Scientist: A tryptophan sits in a helix at this site on a Clostridiaceae N-acetyltransferase. The target sequence is: MSIKLRNVNKDDCRLLYNWVNDEQVRKSSFKTKKIVYDEHKNWFEEKLNSNNTKIFILEESKQNIGQIRIEIDGSSALIDYSIDKKYRGKGYGIKIIEIIEKEIKKKLPQISTLEAIVKLNNIISQRCFEKNNYNKYLENKYVLYKKEIS

The starting 64-residue minibinder is: MKKAVSDKDEKRMEKIAKEHAKKYGSTKKAAKELYKLLKKKFPGVPPAKIRYVVLKELGVDFLF

Structure prediction before any mutation:
């Protein structure tokens, strides 16, 4: 069985664009407006050149399942993920969050804290972080998830 | 339920963000400077909360 994270490369730009503009992904984001391609392309090129952003593709049997991005600030990493519509409801959200924690512990041991921000109405994503034993902090308009990993 | 930040500190951060946006605008540069300012003024607040305040108040997402 070959489920793994691979690094994004420059050829993934259109794939990530299609995923980020999925209707459900837009609704789950704090900025819900559809993203135009040139804006996405410029963002993607900036993030590929940033030492503080790592973007991964969850791959199973050569299929692109979803993406997970970490934004690093000191010893903290903010997680953002999404799963391709075809693969939702199959446990991949729980799995991608599990695997990124293992990847960070192994390859980025200076990171001691993982964080995520999830809308109150995104129950599926909330459950994915809870199944991964993140601590839940209920705020007015969102849930903050935090896990100490070192 | 646990809260990451007191209501008082949350309101203080929001007020600072709104005043910063009035003075310096809502550009990516202004958002990055506001983030640094809030980290310095509120060192006990999780970075994710500070990022949320910047996103919410300026509408510019230098991390997303």
């Amino acid at each position: 069985m070959s489920i793994k994270l691979r690094n994004v490369n420059k050829d993934d730009c259109r794939l990530l664009y299609n995923w980020v503009n999925d209707e459900q992904v837009r609704k789950s984001s704090f900025k819900t407006k559809k993203i135009v391609y040139d804006e996405h392309k410029n963002w993607f090129e900036e993030k590929l050149n940033s030492n503080n952003t790592k973007i991964f593709i969850l791959e199973e049997s050569k299929q692109n399942i979803g993406q997970i991005r970490i934004e690093i600030d000191g010893s903290s990493a903010l997680i953002d993920y999404s799963i391709d519509k075809k693969y939702r409801g199959k446990g991949y959200g729980i799995k991608i969050i599990e695997i990124i924690e293992k990847e960070i512990k192994k390859k980025l041991p200076q990171i001691s804290t993982l964080e995520a921000i999830v809308k109150l109405n995104n129950i599926i994503s909330q459950r994915c972080f809870e199944k991964n034993n993140y601590n839940k902090y209920l705020e007015n308009k969102y849930v903050l998830y935090k896990k100490e990993i070192s | 339920m646990k809260k990451a930040v007191s209501d008082k500190d949350e309101k203080r951060m929001e007020k600072i963000a709104k005043e910063h946006a009035k003075k310096y605008g809502s550009t990516k540069k202004a958002a990055k400077e506001l983030y640094k300012l809030l980290k310095k003024k509120f060192p006990g607040v999780p970075p994710a909360k500070i990022r949320y305040v910047v996103l919410k108040e300026l509408g510019v997402d230098f991390l997303f």

Colleague: Every structure here is computed, and every verdict on binding is a prediction from the modelled interface, not a measurement.

Scientist: Mutations are always in the binder, and the template is the best design so far. P47, in helix 3, grazes target S76 and E115. How would you describe the impact of P47V on binding?

Colleague: Strongly positive, by prediction, so this becomes the template. V47 makes a backbone hydrogen bond to E115, perhaps using the amide hydrogen that proline lacks.

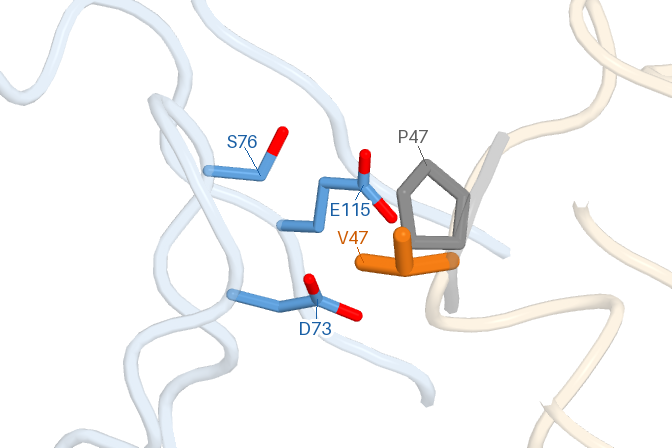
P47V near target D73, S76 and E115, with the old side chain gray, the new orange and target residues blue. In every panel, a dashed line is a polar contact in that particular model; the text follows the consensus of the predictions, so the two can differ.

Scientist: In the terminal loops, A4 touches target Y137 and bonds to E139, while F64 rests on target D80. What happens to binding with A4R and F64V?

Colleague: Predicted binding drops sharply. R4 hydrogen-bonds to target N140, V64 only brushes target K47, and binder K2 loses its backbone bond to L138. Either mutation could be responsible.

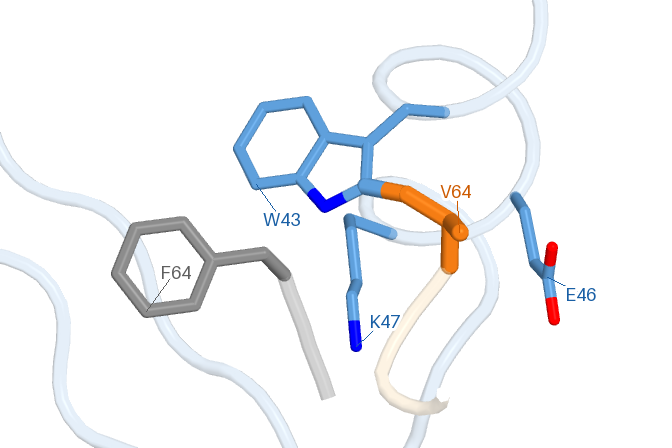
F64V near target W43, E46 and K47, with the old binder overlaid on the new pose.

Scientist: Loop residue P46 and helix 3's A48 touch target L144, and A48 also bonds to E115. True or false: P46R with A48Y would cost some binding.

Colleague: True, the predicted loss is large. No reliable pose emerges, so crowding by the bigger side chains is only a guess.

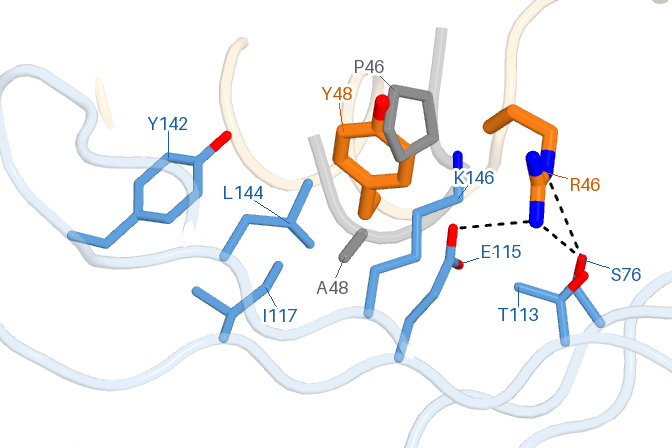
A48Y and P46R near target E115, I117 and L144.

Scientist: Loop residue G59 bonds through its backbone to target K31. Would G59W outcompete the template?

Colleague: No, it is expected to lose. W59 keeps that bond and adds packing against K31, so the contacts don't explain it. The loop may need glycine's flexibility.

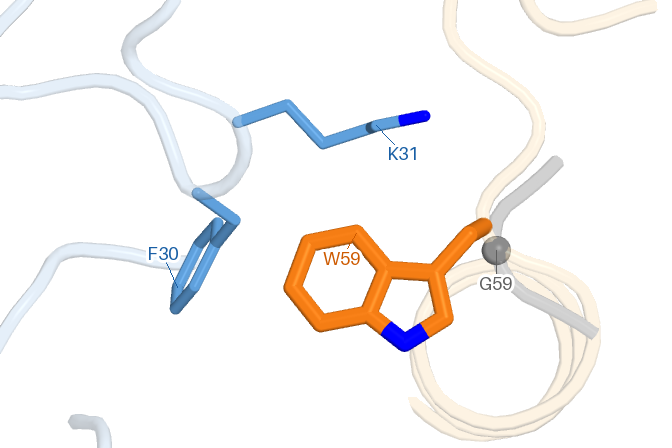
G59W beside target F30 and K31.

Scientist: R51, in helix 3, lies against target L78, and F64 against target D80. Is R51E with F64Q an improvement or a regression?

Colleague: A large predicted regression. E51 still touches L78, and Q64's backbone bonds to target W43. Another acid may suit this acidic sheet poorly, but neither mutation is isolated.

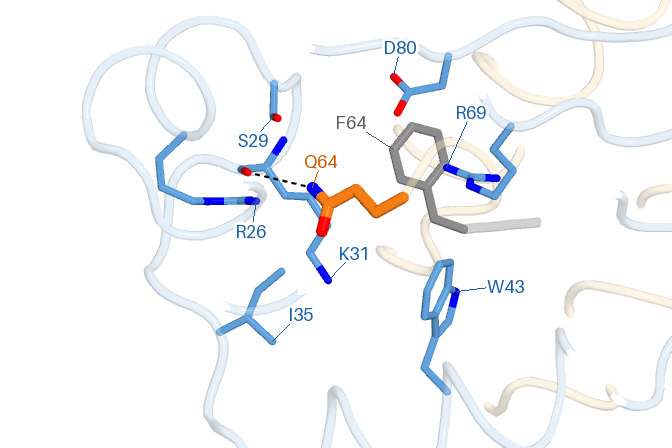
F64Q near target W43, R69 and D80.

Scientist: K3, in the opening loop, skims target residues Y137 through N140. What is the impact of K3H?

Colleague: Negligible, by prediction. H3 hydrogen-bonds to the target's L138 backbone, apparently adding little, and the template stays.

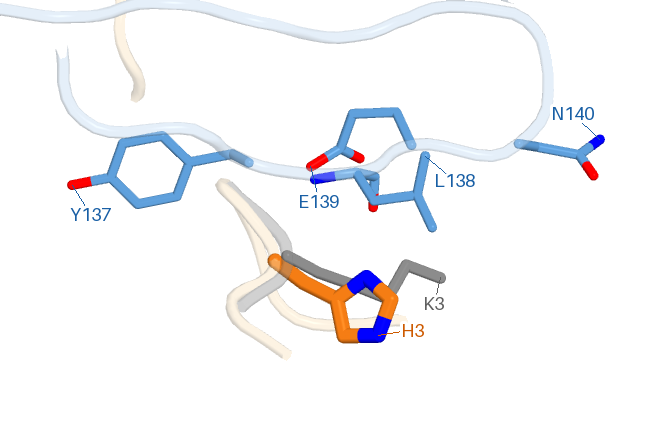
K3H beside target Y137, L138, E139 and N140.

Scientist: A48 sits against target E115 and L144, and R51 against L78. What happens to binding with A48I and R51K?

Colleague: It is predicted to fall steeply. I48 contacts target L78, E115, A116 and I117, and K51 keeps L78, but binder L63 loses its bond to target K47. Bulk at 48 may shift the binder, though K51 could contribute.

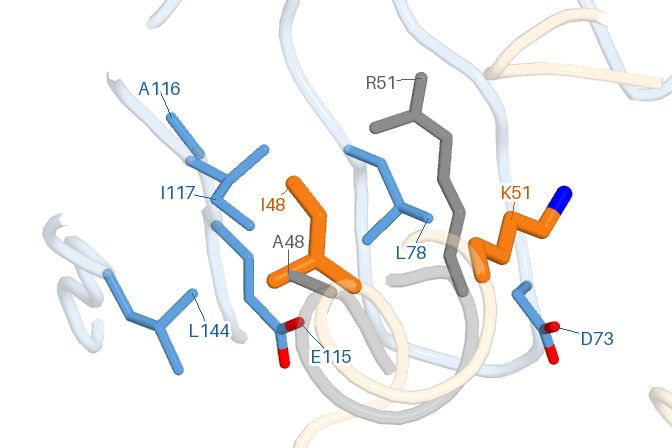
A48I and R51K near target L78, E115, A116 and I117.

Scientist: K49, in helix 3, forms a salt bridge with target E139 and a hydrogen bond with Y142. True or false: K49A would cost some binding.

Colleague: False; predicted binding rises greatly, making this the template. A49 hardly reaches the target, but binder K3 and V5 now engage E139, D7 bonds to target N140, and binder E10 no longer sits near E139's like charge. Removing the lysine may let the N-terminal segment settle against this target loop.

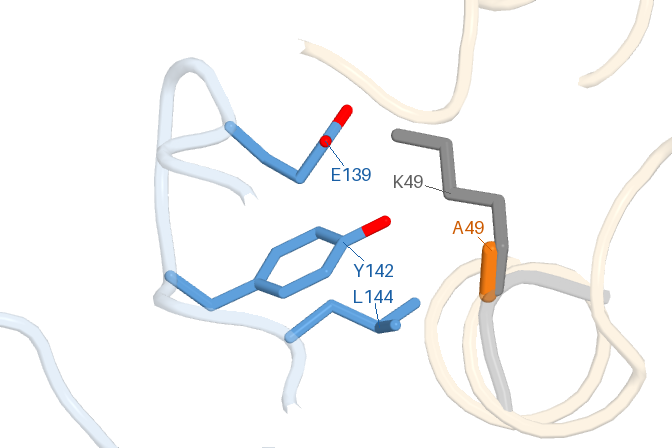
K49A near target E139, Y142 and L144.

Scientist: Y52, in helix 3, nestles against target F30, I117 and Y142. Would Y52V outcompete the template?

Colleague: No, it is predicted to lose. V52 keeps I117 and Y142 but misses F30, suggesting that spanning this hydrophobic patch takes a large side chain.

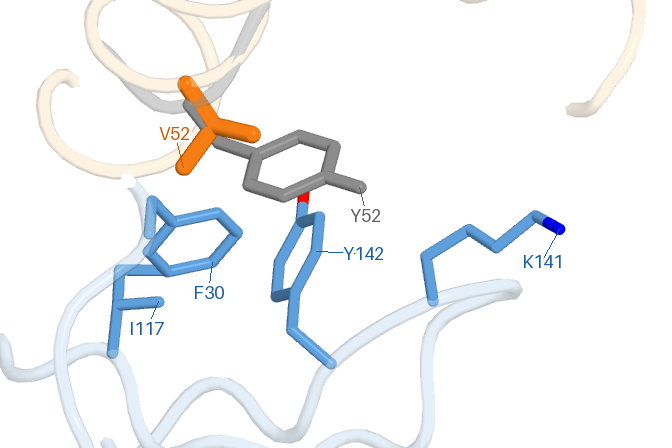
Y52V among target F30, I117 and Y142.

Scientist: Loop residue K2 touches target Y137 and pairs backbones with L138. E10, in helix 1, hydrogen-bonds to target N140. Is K2V with E10K an improvement or a regression?

Colleague: A predicted regression. K10 gains a salt bridge to target E139, but V2 loses the backbone pairing, and binder V5 and D7 lose their hydrogen bonds. One charge pair probably cannot replace that network.

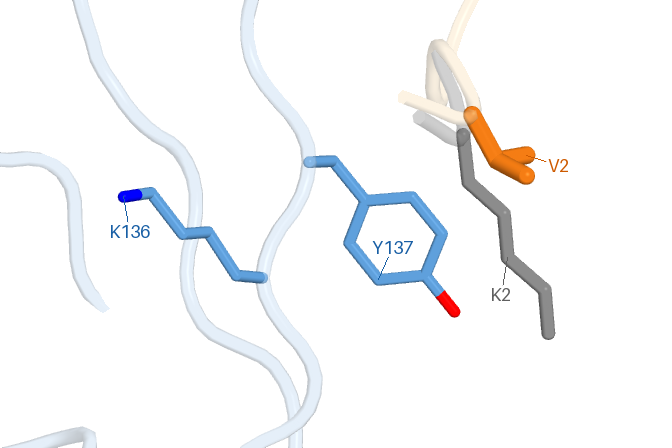
K2V beside target K136 and Y137.

Scientist: With K2 on that same Y137 and L138, how would you describe K2M alone?

Colleague: Its predicted impact is negligible. M2 preserves both contacts, so the charge seems dispensable. The template keeps lysine.

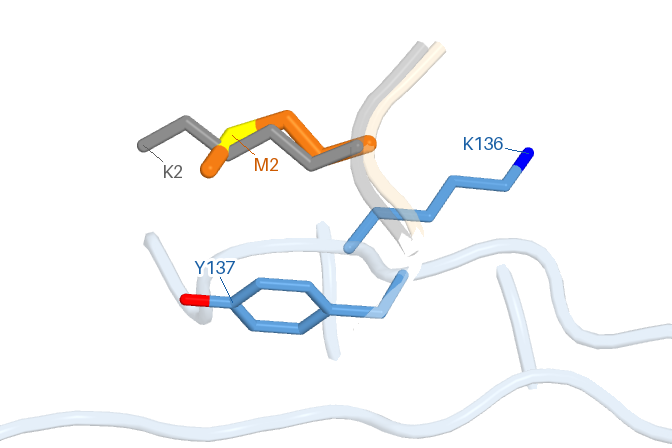
K2M beside target K136 and Y137.

Scientist: V47 now touches target L78 and bonds to E115. What happens to binding with the reversal, V47P?

Colleague: It is expected to stay put, and V47 is kept. Proline loses both contacts, while binder D61 gains a salt bridge to target R26, which may compensate. Valine's earlier advantage appears to depend on the rest of the design.

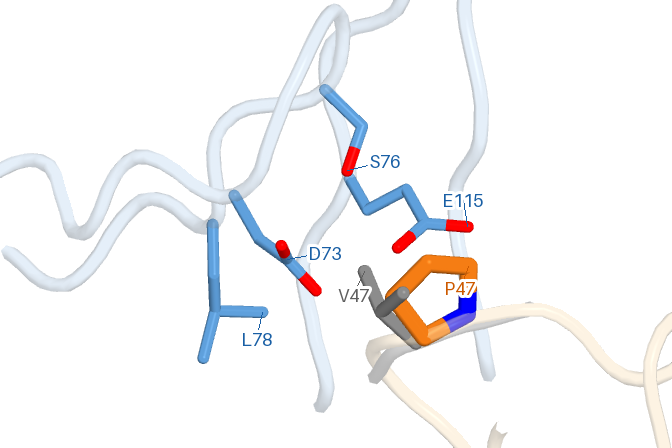
V47P near target S76, L78 and E115.

Scientist: A4 contacts target Y137 and E139, and the backbone of L63, in the tail, bonds to target K47. True or false: A4N with L63R would cost some binding.

Colleague: False; modelled binding is retained. N4 keeps alanine's contacts and adds target L144, while R63 reaches target H40, W43 and R69. The extra contacts bring no clear gain, and the template stands.

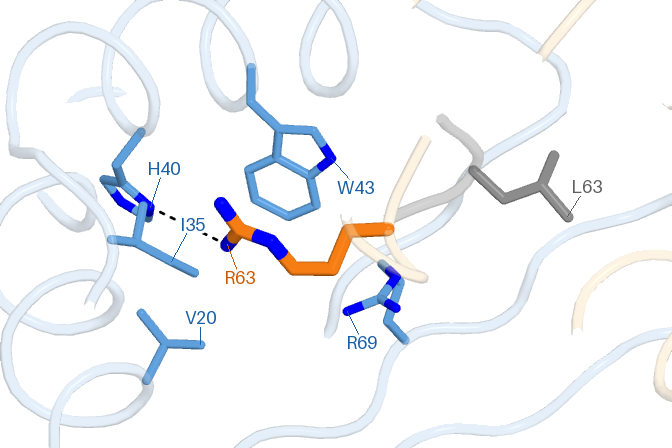
L63R near target H40, W43 and R69, with the old binder overlaid on the new pose.

Scientist: Would L63Y, at that same link to target K47, outcompete the template?

Colleague: Plausibly not; they are predicted to be evenly matched. Y63 only grazes target W43, so the K47 bond seems expendable.

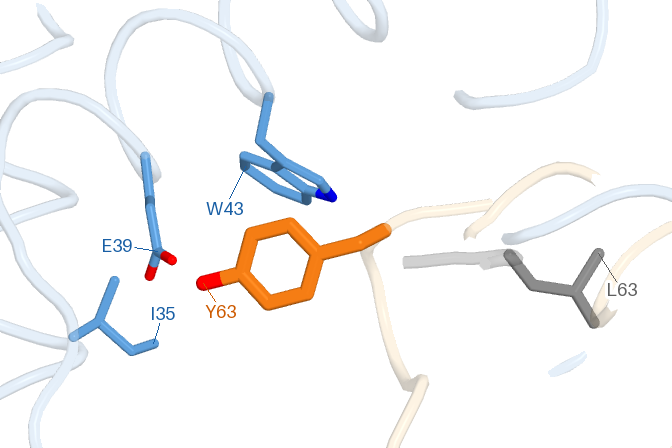
L63Y near target I35, E39 and W43, with the old binder overlaid on the new pose.

Scientist: K39, in helix 2, forms a salt bridge with target D73. Is K39M an improvement or a regression?

Colleague: Neither; it is predicted to perform on par. M39 scarcely meets D73. Surface salt bridges often add little because water competes, which may apply here.

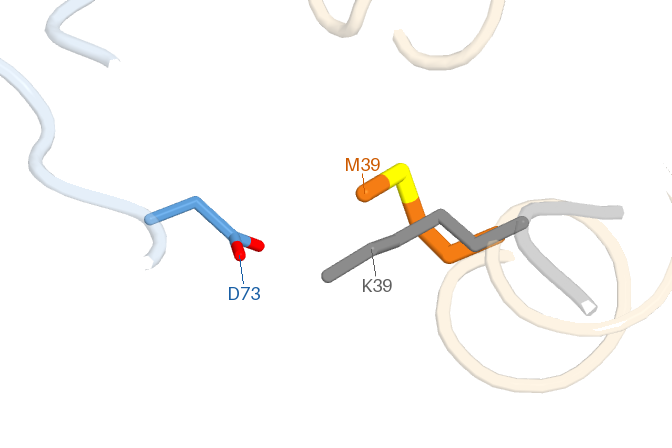
K39M beside target D73.

Scientist: F64 now lies against target E71 and L78, its backbone bonded to W43. What is the impact of F64L?

Colleague: Negligible, as modelled. L64 keeps the bond and leans on target R69 instead, so the ring seems unnecessary.

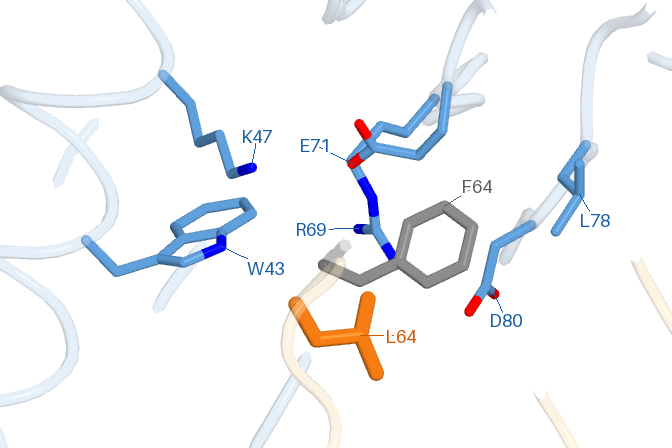
F64L near target W43, R69, E71 and L78.

Scientist: K39 pairs with target D73, and tail residue F62 brushes target K47. What happens to binding with K39R and F62N?

Colleague: It is predicted to hold steady. R39 preserves the salt bridge, as its charge would suggest, and N62 meets target W43 without evident benefit.

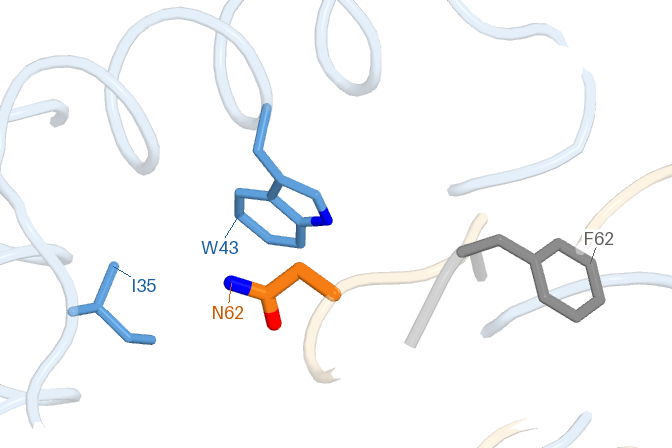
F62N near target I35 and W43, with the old binder overlaid on the new pose.

Scientist: The unchanged template still has L63 bonded to target K47. True or false: L63S would cost some binding.

Colleague: False; predicted binding holds, and leucine stays. S63 hydrogen-bonds to target W43 and E71. The tail seems able to rearrange around quite different side chains here.

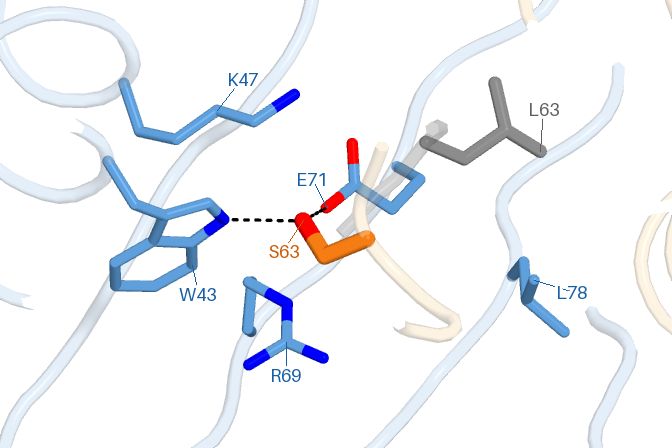
L63S near target W43, K47 and E71.

Scientist: R51 touches target L78, while F64 contacts target W43, E71 and L78. Is R51Y with F64R an improvement or a regression?

Colleague: A predicted improvement, and both are carried forward. Y51 covers target L78 and I117. R64 lies against target V20, I35 and W43, keeps the backbone bond to W43 and hydrogen-bonds to H40. An aromatic ring may suit the sheet's hydrophobic residues, and arginine offers a long stem with a polar tip, but neither can be credited alone.

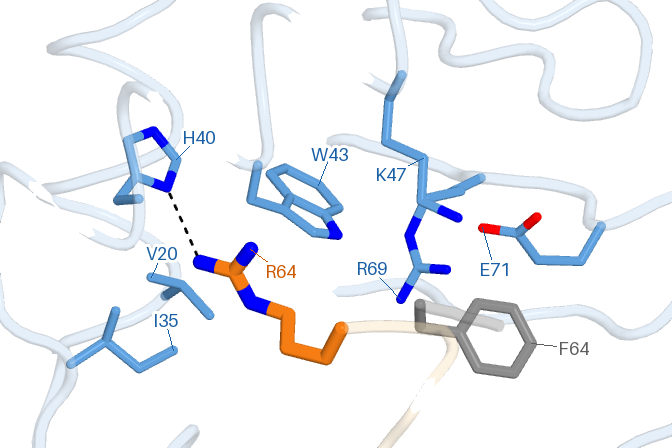
F64R among target V20, I35, H40 and W43.

Scientist: Which mutant is best overall?

Colleague: That one, carrying P47V, K49A, R51Y and F64R, with predicted binding far better than the start's. Its sequence is: MKKAVSDKDEKRMEKIAKEHAKKYGSTKKAAKELYKLLKKKFPGVPVAAIYYVVLKELGVDFLR

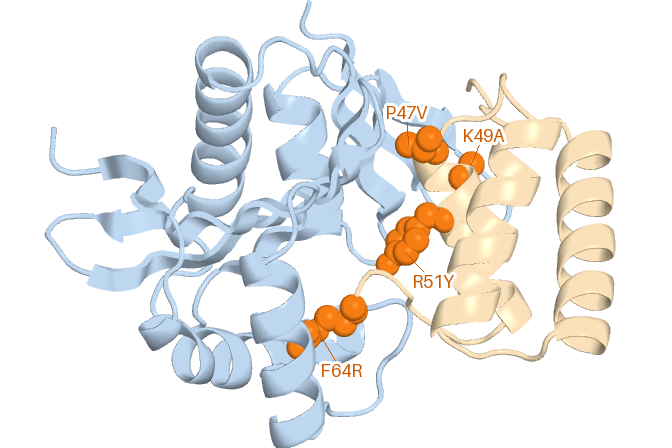
The final complex, with the target pale blue, the binder pale orange and side chains differing from the start as orange spheres.

Scientist: So what does this target want from a binder?

Colleague: The predictions favor an N-terminal segment whose backbone bonds to target L138 and E139, with a long side chain, lysine or methionine, at binder position 2 against Y137. In helix 3, they favor alanine at 49, backbone bonds from 47 and 48 to target E115, and a large aromatic at 52 reaching target F30. Valine at 47 helps in one setting and ties with proline in another. Tyrosine at 51, over target L78 and I117, and arginine at 64, beside target W43, are favored as a pair. Binder positions 3, 39 and 63 look tolerant.

The predictions argue against lysine at 49, despite its salt bridge, and against valine at 52 or tryptophan at 59. Bulk at 48, an acid at 51 and anything that breaks the N-terminal backbone pairing also look best avoided, although that evidence comes only from double mutants.